The target was a KANL3/Tex30 alpha/beta hydrolase-like domain-containing protein from Actinomycetota, possibly a single domain of it. The site spanned helical surface, a stretch of strand and nearby loops, mixing hydrophobic side chains with charged ones. The binder was a 112-residue nanobody.

Target sequence: MREFAKQLQCETEQLVIGGRSMGGRMCTMAASDEIDPLKVLGVACIGYPLHPPKKPDQLRTAHFGNLHNPLLFISGARDEFGTPEELALAWKLLPNQPTVHMIEKGRHELRDADVQVALLVTQWLQNL

Starting nanobody: EVQLVESGGGLVQAGGSLRLSCVASGIDLSKGASAWYRQPPGNERDWVATIYGGVTIYADSVKGRFTVSRDNAKNTLYLQMNSLEPEDTATYYCWDSYSKIWGQGTLVTVSS

In silico complex, binder last:
């Protein structure tokens, strides 16, 4: 994944990367790597898995201090991987303020929110 | 002793306004994120709004009508609720992320 992505962007920094759950988290880790960060326009995280369910002290934020890219977080307010309050605390660890959206009734899977998520991502992309 | 006490609930007609307060004792609200949640009768507790470090975020159902604020000098969290609708009827709870405690709640009833 990382080596392939490096080949694709060697001529441009026009890429936005992201994903759902662990996929989005891995994109944030690639963009913030201390030795060889992947240079991208931004990173989008859908349902960022801040901690394992029922283990809120096991935060997945160690890399946030080096994550300088424009960021989008879209998460469910009922997500067992991170509440709105837990995410708000975690976002303060970022060097730049992210764009954030909380889906009021959404859980981790964000069932029935595909259209809403797509619209929010599209809107964010247009304002980069 | 650590305690959160909500007040300001009551009966109001649709279209009306209420302001809820949550006074904290034994903790400093400024050390964490503060939130309002609400529990409609017979339903689970739903997130309403969060404030931390000057940043506010709102549930879509209340955006534009409700405003969360915090007065750190008074150690008090507020929720200004305007243009109230019958669907806003619920017990409203204060939550503090640093102490991880809930208040006992204040009932808001919105009549048509």
């Amino acid at each position: 994944m990382r080596e392939f992505a490096k080949q694709l962007q060697c001529e441009t920094e026009q890429l936005v990367i992201g994903g759902r759950s662990m996929g989005g988290r891995m994109c944030t880790m690639a963009a913030s790597d201390e030795i060889d960060p992947l240079k991208v326009l931004g990173v989008a995280c859908i349902g960022y898995p801040l901690h394992p369910p029922k283990k809120p002290d096991q935060l997945r934020t160690a890399h946030f201090g080096n994550l300088h890219n424009p960021l989008l977080f879209i998460s469910g307010a009922r997500d067992e991987f991170g509440t709105p309050e837990e995410l708000a605390l975690a976002w303060k660890l970022l060097p730049n303020q992210p764009t954030v959206h909380m889906i009021e009734k959404g859980r981790h899977e964000l069932r029935d929110a595909d259209v809403q998520v797509a619209l929010l991502v599209t809107q964010w992309l247009q304002n980069l | 002793e650590v305690q959160l006490v909500e007040s300001g609930g009551g009966l109001v007609q649709a279209g009306g306004s209420l302001r809820l307060s949550c006074v904290a004792s034994g903790i400093d609200l400024s050390k964490g994120a503060s939130a309002w949640y609400r529990q409609p009768p017979g339903n689970e507790r739903d997130w309403v709004a969060t404030i931390y470090g000057g940043v506010t975020i709102y549930a879509d159902s209340v955006k534009g009508r409700f405003t969360v604020s915090r007065d750190n000098a008074k150690n008090t969290l507020y929720l200004q609720m305007n243009s109230l609708e019958p669907e806003d009827t619920a017990t409203y709870y204060c939550w503090d992320s640093y102490s991880k405690i809930w208040g006992q709640g204040t009932l808001v009833t919105v009549s048509s």

Residues are numbered sequentially along each chain, not by an antibody scheme. All structures and outcomes here were predicted by a model rather than measured, so real binding may differ. Each mutant was built on the best design so far, called the baseline, and compared with it.

The first mutant combined A33N in the nanobody's first binding loop, CDR1, with I57L in CDR2. The starting design had no reliable placement on the target, so Ala33 and Ile57 had no assignable partners. Computed binding went down. The mutant could not be placed reliably either, leaving no contacts to explain the loss.

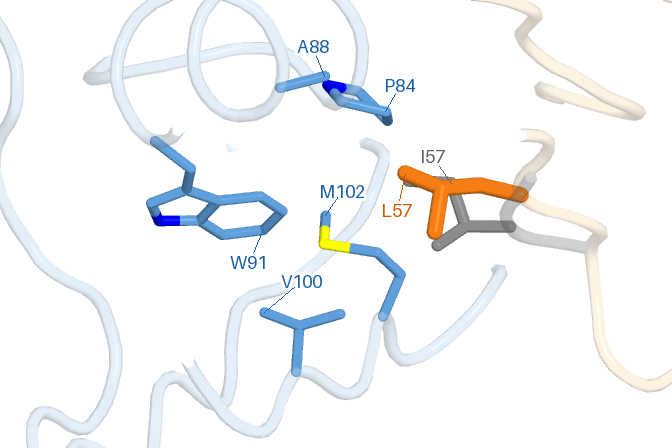
The I57L mutation, with the old side chain in gray, the new one in orange, and target residues Pro84, Ala88, Trp91, Val100 and Met102 in blue. In every panel, a dashed line is a polar contact in that particular model; the description keeps to bonds found in a majority of the models.

Next, T50N in CDR2 and W95N in CDR3 replaced a threonine and a tryptophan, whose partners were likewise unknown. This mutant scored below the starting design, and its position remained uncertain. Giving up a large aromatic surface may have mattered, but the two mutations could not be judged separately.

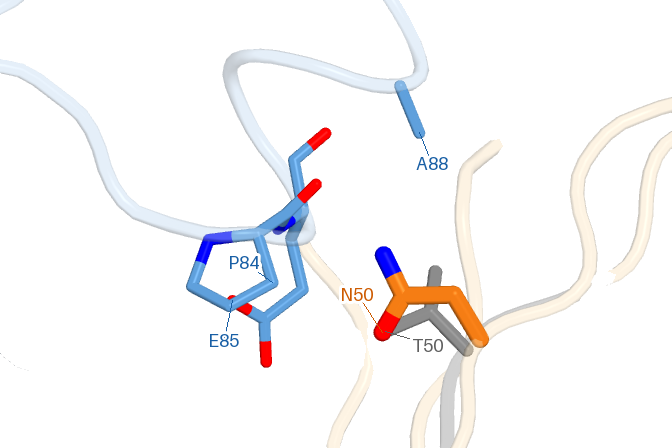
The T50N mutation near target residues Pro84, Glu85 and Ala88.

A35G in CDR1 was then paired with I57L, again with no known contacts for the old residues. Computed binding rose sharply, and this mutant became the baseline. It had a well-defined pose, with Gly35 grazing the target's Glu85 and Leu57 brushing its Pro84, Trp91, Val100 and Met102. Removing a methyl group may have made room near Glu85. Since I57L had already appeared in a losing pair, A35G was the likelier cause, though neither was tested alone.

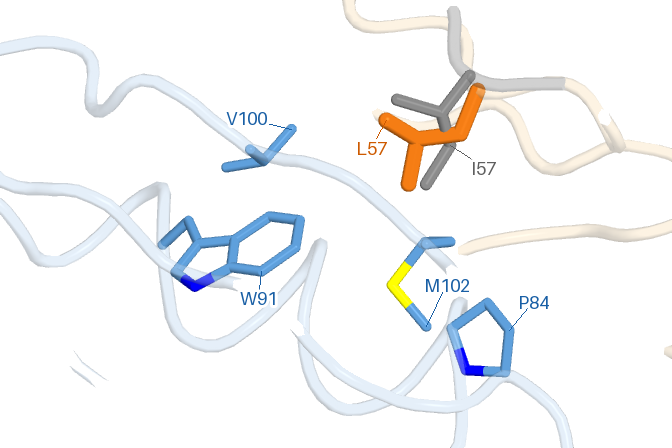
The I57L mutation with target residues Pro84, Trp91, Val100 and Met102.

G32A added a methyl group to Gly32 in CDR1, which lightly touched the target's Leu89. The mutant scored about level with the baseline and was not kept. Ala32 had no consistent partner, while the binder's Lys100 came to rest against the target's Pro56. A new contact evidently did not guarantee a gain.

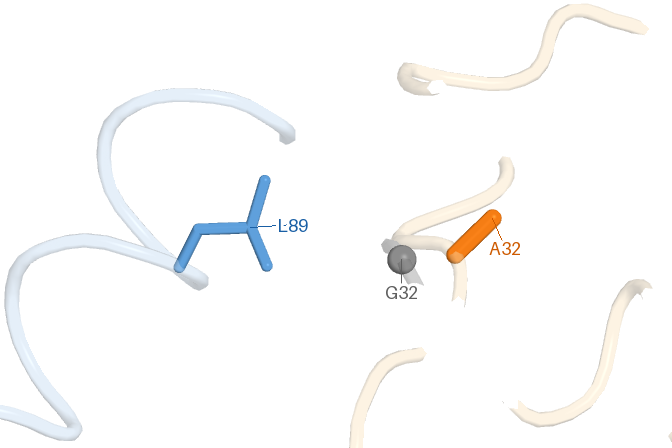
The G32A mutation and the target's Leu89.

Y52F removed the hydroxyl from Tyr52 in CDR2, which lay against the target's Ala88, Leu89 and Lys92. Computed binding fell steeply. Phe52 kept the same partners, although the binder's Thr50 lost its packing against the target's Pro84. The loop may have shifted, but the contacts at position 52 did not explain so large a loss.

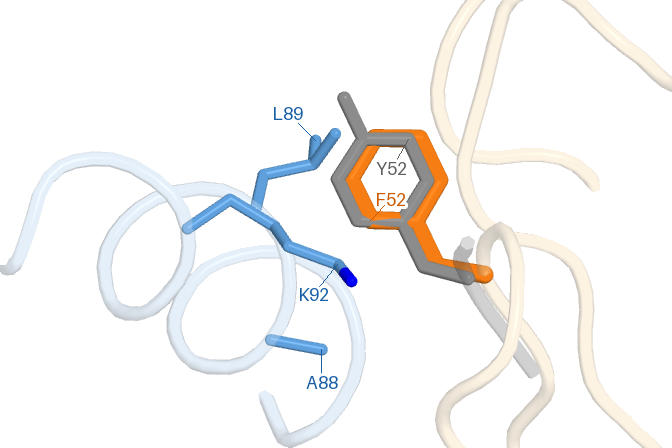
The Y52F mutation beside target residues Ala88, Leu89 and Lys92.

S34R and A59Y enlarged two small residues: Ser34 in CDR1, which grazed the target's Glu85, and Ala59 in CDR2, which sat against its Glu104. The pair scored far below the baseline, and the nanobody no longer had a dependable pose. Either bulky side chain could have crowded the interface, and this mutant alone could not say which.

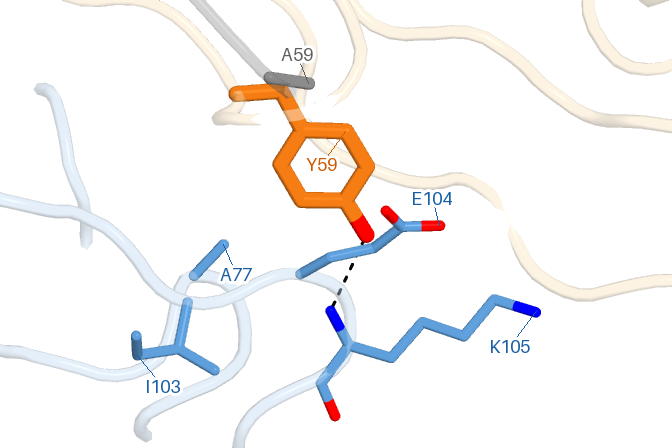
The A59Y mutation with target residues Ala77, Ile103, Glu104 and Lys105.

L57F came together with K100N in CDR3. Leu57 skimmed the target's hydrophobic patch of Pro84, Trp91, Val100 and Met102, whereas the binder's Lys100 had no stable partner. Computed binding dropped a long way, and the placement became uncertain. A rigid ring may have fitted the patch poorly, or losing a positive charge may have hurt.

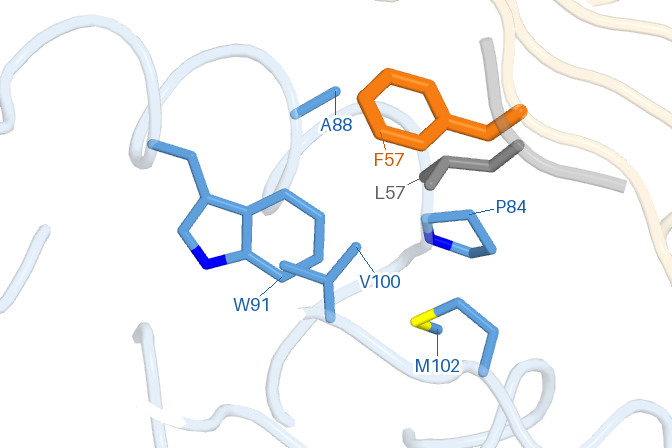
The L57F mutation among target residues Pro84, Ala88, Trp91, Val100 and Met102.

Another mutant joined A59N to W95E. Ala59 rested on the target's Glu104, and Trp95 on its Glu85. The result fell far below the baseline, with no trustworthy pose. Swapping an indole ring for a carboxylate next to Glu85 would plausibly trade packing for charge repulsion, although the larger residue at position 59 could also have contributed.

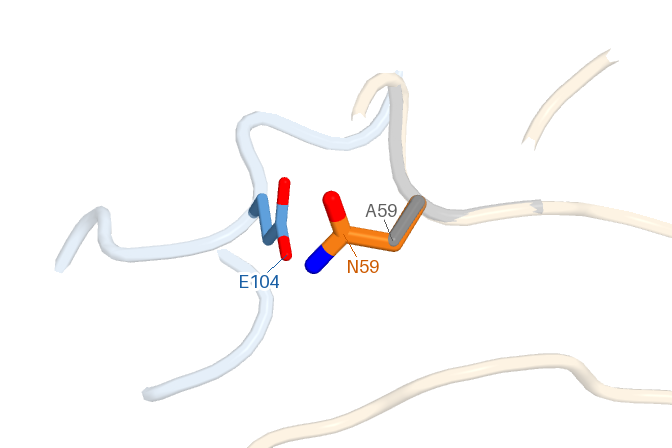
The A59N mutation and the target's Glu104, with the mutant laid onto the baseline's pose.

S34R was then tried alone, replacing the serine at the edge of the target's Glu85. Computed binding was essentially unchanged, so the baseline stayed. Arg34 made only the same faint contact and formed no salt bridge, despite its opposite charge. Because arginine was tolerated here, the earlier loss with S34R and A59Y probably came from Tyr59 or from the combination.

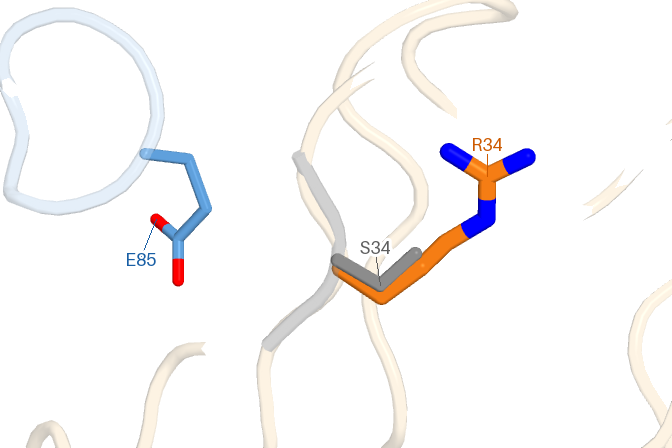
The S34R mutation and the target's Glu85.

G35K put a long, positive side chain in place of Gly35, which just reached the target's Glu85. Computed binding went down sharply, and the defined pose was lost. Lysine might seem a natural partner for glutamate, but space probably mattered more than charge here. That reading also fitted the earlier gain when alanine gave way to glycine.

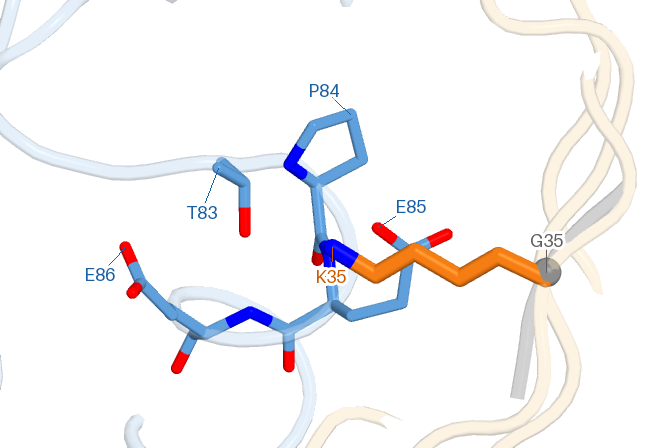
The G35K mutation, overlaid on the baseline's pose, with target residues Thr83, Pro84, Glu85 and Glu86.

T50Y replaced a threonine that nestled against the target's Pro84 and Glu85 and hydrogen-bonded to the latter. This mutant scored far below the baseline and could not be placed with confidence. Tyrosine also has a hydroxyl, but holds it much farther from the backbone, so it probably could reproduce neither the bond nor the compact fit.

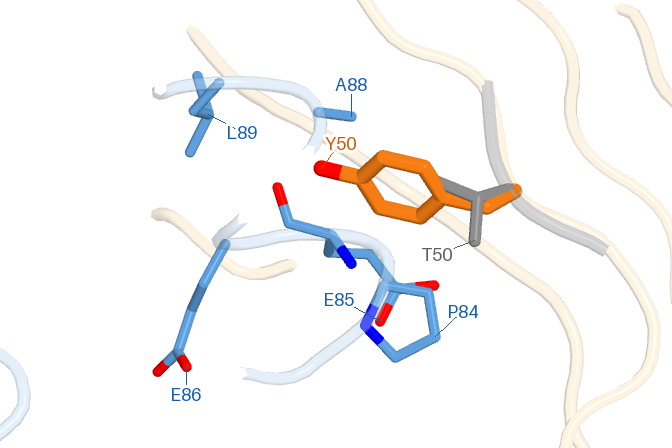
The T50Y mutation, overlaid on the baseline's pose, with target residues Pro84, Glu85, Glu86, Ala88 and Leu89.

A33Y and Y52M were made together. On the target, Ala33 contacted Glu85 and Leu89, while Tyr52 covered Ala88, Leu89 and Lys92. A large fall in computed binding followed, with no reliable pose to inspect. Tyrosine may have been too big for alanine's space, though a contribution from the flexible methionine could not be excluded.

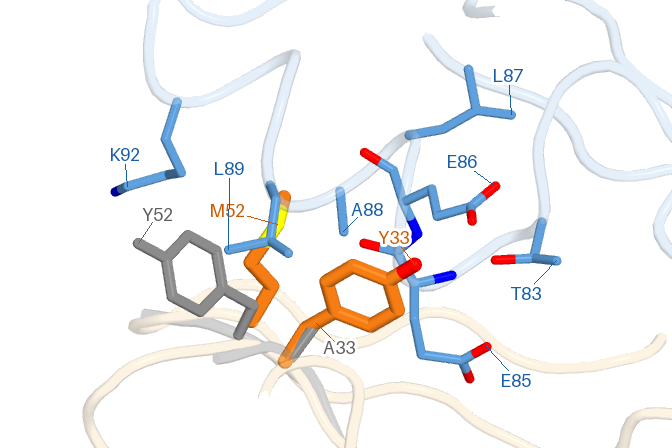
The Y52M and A33Y mutations, overlaid on the baseline's pose, with target residues including Glu85, Ala88, Leu89 and Lys92.

S97H introduced a ring at Ser97 in CDR3, which made glancing contact with the target's Glu85 and Leu89. It scored below the baseline. His97 nevertheless pressed more closely against both residues and also reached the target's Glu86. The extra contact may not have repaid the cost of crowding acidic groups and shielding them from water.

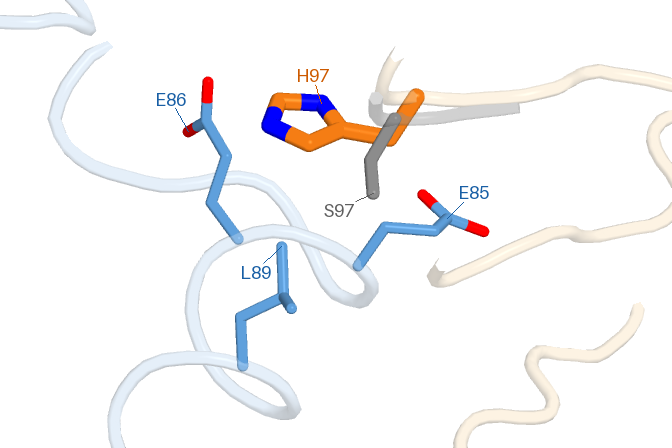
The S97H mutation beside target residues Glu85, Glu86 and Leu89.

G32F placed an aromatic side chain at Gly32, the glycine that brushed the target's Leu89. Computed binding held about steady, and the mutation was not carried forward. Phe32 found no lasting partner, although the binder's Trp95, Ser97 and Lys100 gained packing against the target's Thr83, Glu85 and Pro56, respectively. With both alanine and phenylalanine tolerated, position 32 seemed to lie outside the working interface.

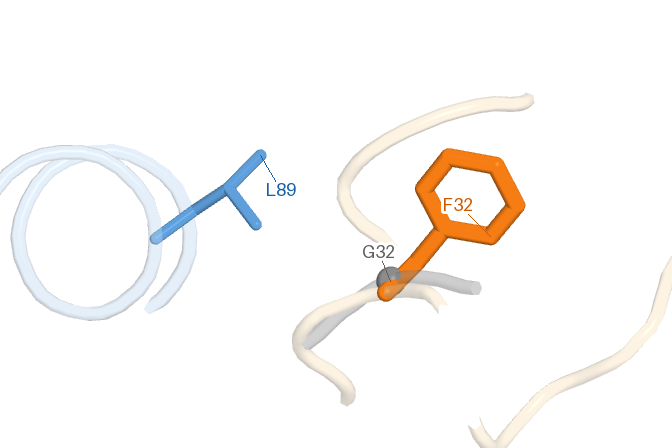
The G32F mutation and the target's Leu89.

G54D added a negative charge in CDR2, where Gly54 had no regular contact with the target. The mutant scored far above the baseline and replaced it. Asp54 formed a salt bridge with the target's Lys92. The likely benefit was that an unused position now offered a complementary charge, although replacing glycine may also have stiffened the loop.

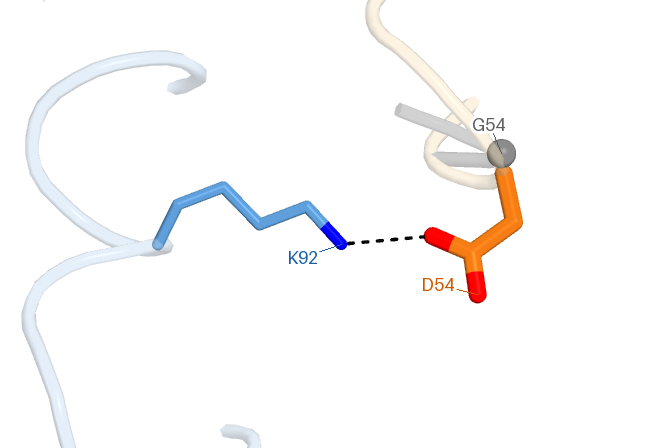
The G54D mutation and the target's Lys92.

L57E introduced another acid into CDR2, replacing a leucine that in this baseline leaned on the target's Trp91. Computed binding plunged, and the pose became unreliable. A carboxylate is costly to pull out of water, and this hydrophobic patch probably offered little in return.

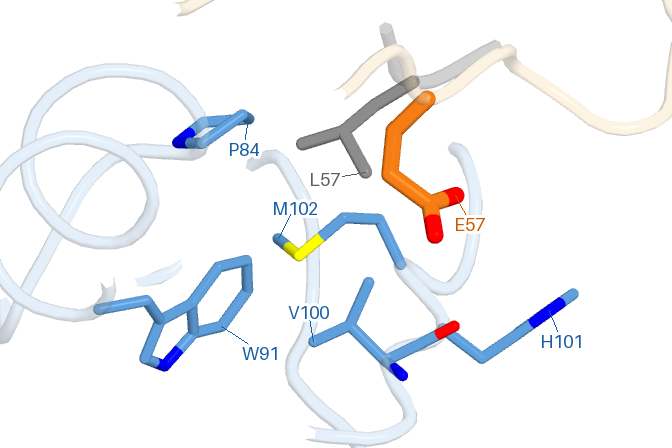
The L57E mutation with target residues Pro84, Trp91, Val100, His101 and Met102.

S34L and Y52L put leucines at Ser34, which grazed the target's Glu85, and Tyr52, which lay across its Ala88, Leu89 and Lys92. Computed binding went up, making this the new baseline. Each leucine kept its predecessor's contacts, while the salt bridge from Asp54 to the target's Lys92 disappeared, so the contacts did not explain the gain. Leucine may have fitted the helical surface better than a ring, but neither mutation could be credited alone. The tyrosine hydroxyl was dispensable, at least in this setting, despite the result for Y52F.

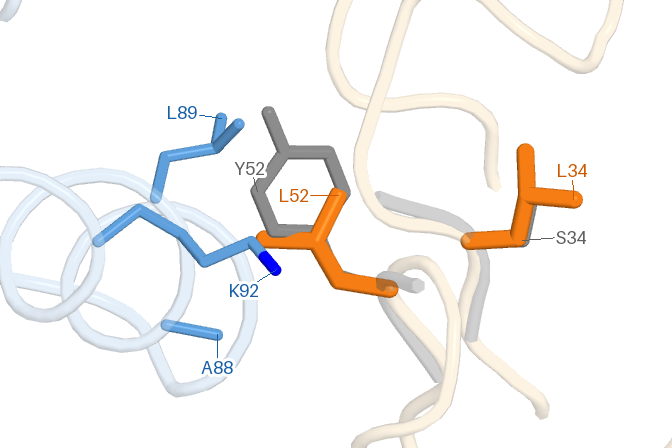
The Y52L and S34L mutations with target residues Ala88, Leu89 and Lys92.

L57M exchanged Leu57, now in light contact with the target's Pro84, Trp91 and Val100, for an unbranched hydrophobic residue. The mutant scored on a par with the baseline, so leucine stayed. Met57 settled against the target's Pro84, Trp91 and Met102. Its closer packing may have been offset by the cost of ordering a more flexible chain.

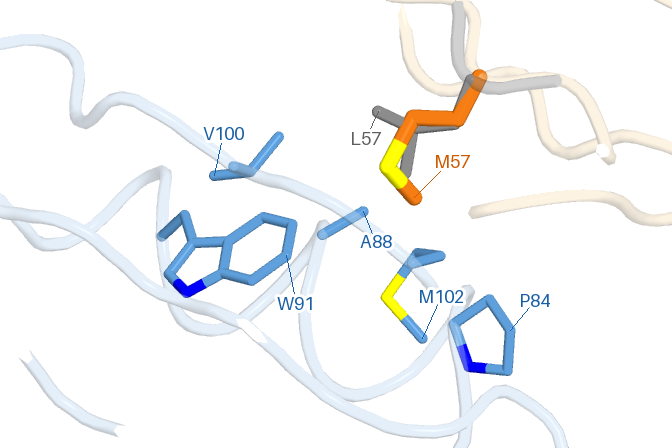
The L57M mutation among target residues Pro84, Ala88, Trp91, Val100 and Met102.

A33L and S97Y enlarged two residues that sat against the target's Glu85, with Ala33 also meeting its Leu89. Computed binding dropped heavily. Leu33 kept Glu85 but lost Leu89, and Tyr97 lay against Glu85 and Glu86. Elsewhere in the binder, Tyr37 lost its packing against Glu85, Thr50 its hydrogen bond to that residue, and Glu44 its salt bridge to the target's Arg107. The binder's Asp46 also came close to the target's like-charged Glu104. Together, the bulkier residues probably pushed the nanobody out of register.

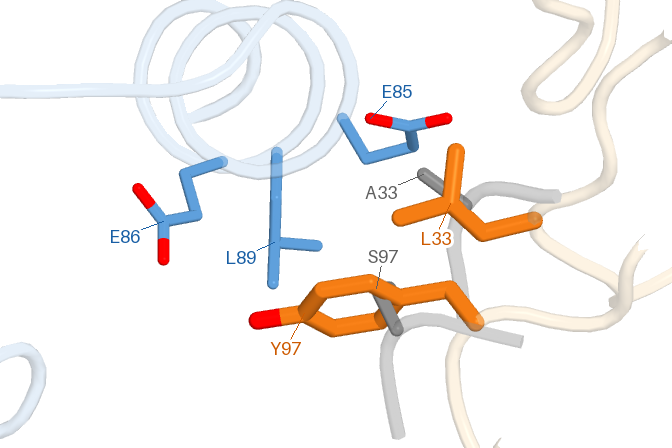
The S97Y and A33L mutations with target residues Glu85, Glu86 and Leu89.

The best design overall carried S34L, A35G, Y52L, G54D and I57L. Its computed binding was far above that of the start, and its interface was predicted with confidence.

Final nanobody: EVQLVESGGGLVQAGGSLRLSCVASGIDLSKGALGWYRQPPGNERDWVATILGDVTLYADSVKGRFTVSRDNAKNTLYLQMNSLEPEDTATYYCWDSYSKIWGQGTLVTVSS

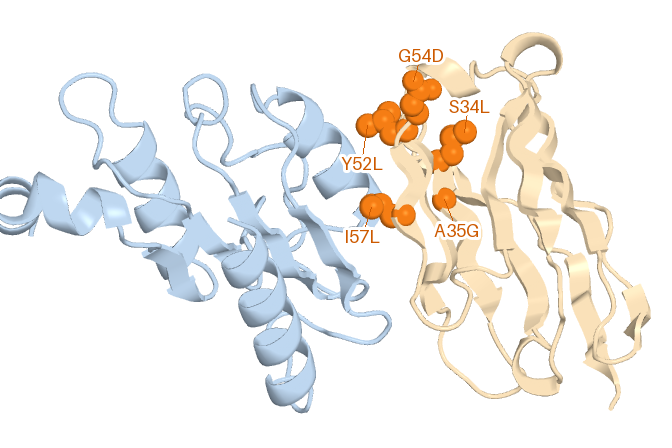
The whole final complex, with the target in pale blue, the binder in pale orange, and side chains that differ from the start as orange spheres.

The predictions favored a binder that fitted closely around the target's Glu85. In the final model, the binder's Tyr37 and Thr50 hydrogen-bonded to it, while Ala33, Trp95 and Ser97 packed around it. Nearby, they favored leucine at binder position 52, in company with Leu34, against the target's Ala88, Leu89 and Lys92. Leucine or methionine suited position 57, facing the patch around the target's Trp91. Aspartate was preferred to glycine at position 54, though its salt bridge did not persist.

The nanobody framework also carried much of the modelled interface, although no mutant tested it. Glu44 formed salt bridges with the target's Arg78 and Arg107, and Asp46 with its Arg78 and Lys105. Trp47 lay on the target's Ala77, Pro84 and Met102, Asp60 hydrogen-bonded to its His101 and Gln116, and Ser61 to its Glu104. From the binder's loops, Ala59 also met Glu104, and Lys100 paired with the target's Asp57.

The predictions argued against lysine at binder position 35, tyrosine at 50, phenylalanine at 52, glutamate at 57 and histidine at 97. Less directly, paired mutations counted against enlarging Ala33 or Ala59 and against replacing Trp95. Overall, they favored small side chains at positions 33, 35, 50, 59 and 97, nonaromatic hydrophobic ones at 52 and 57, and complementary charges around the rim.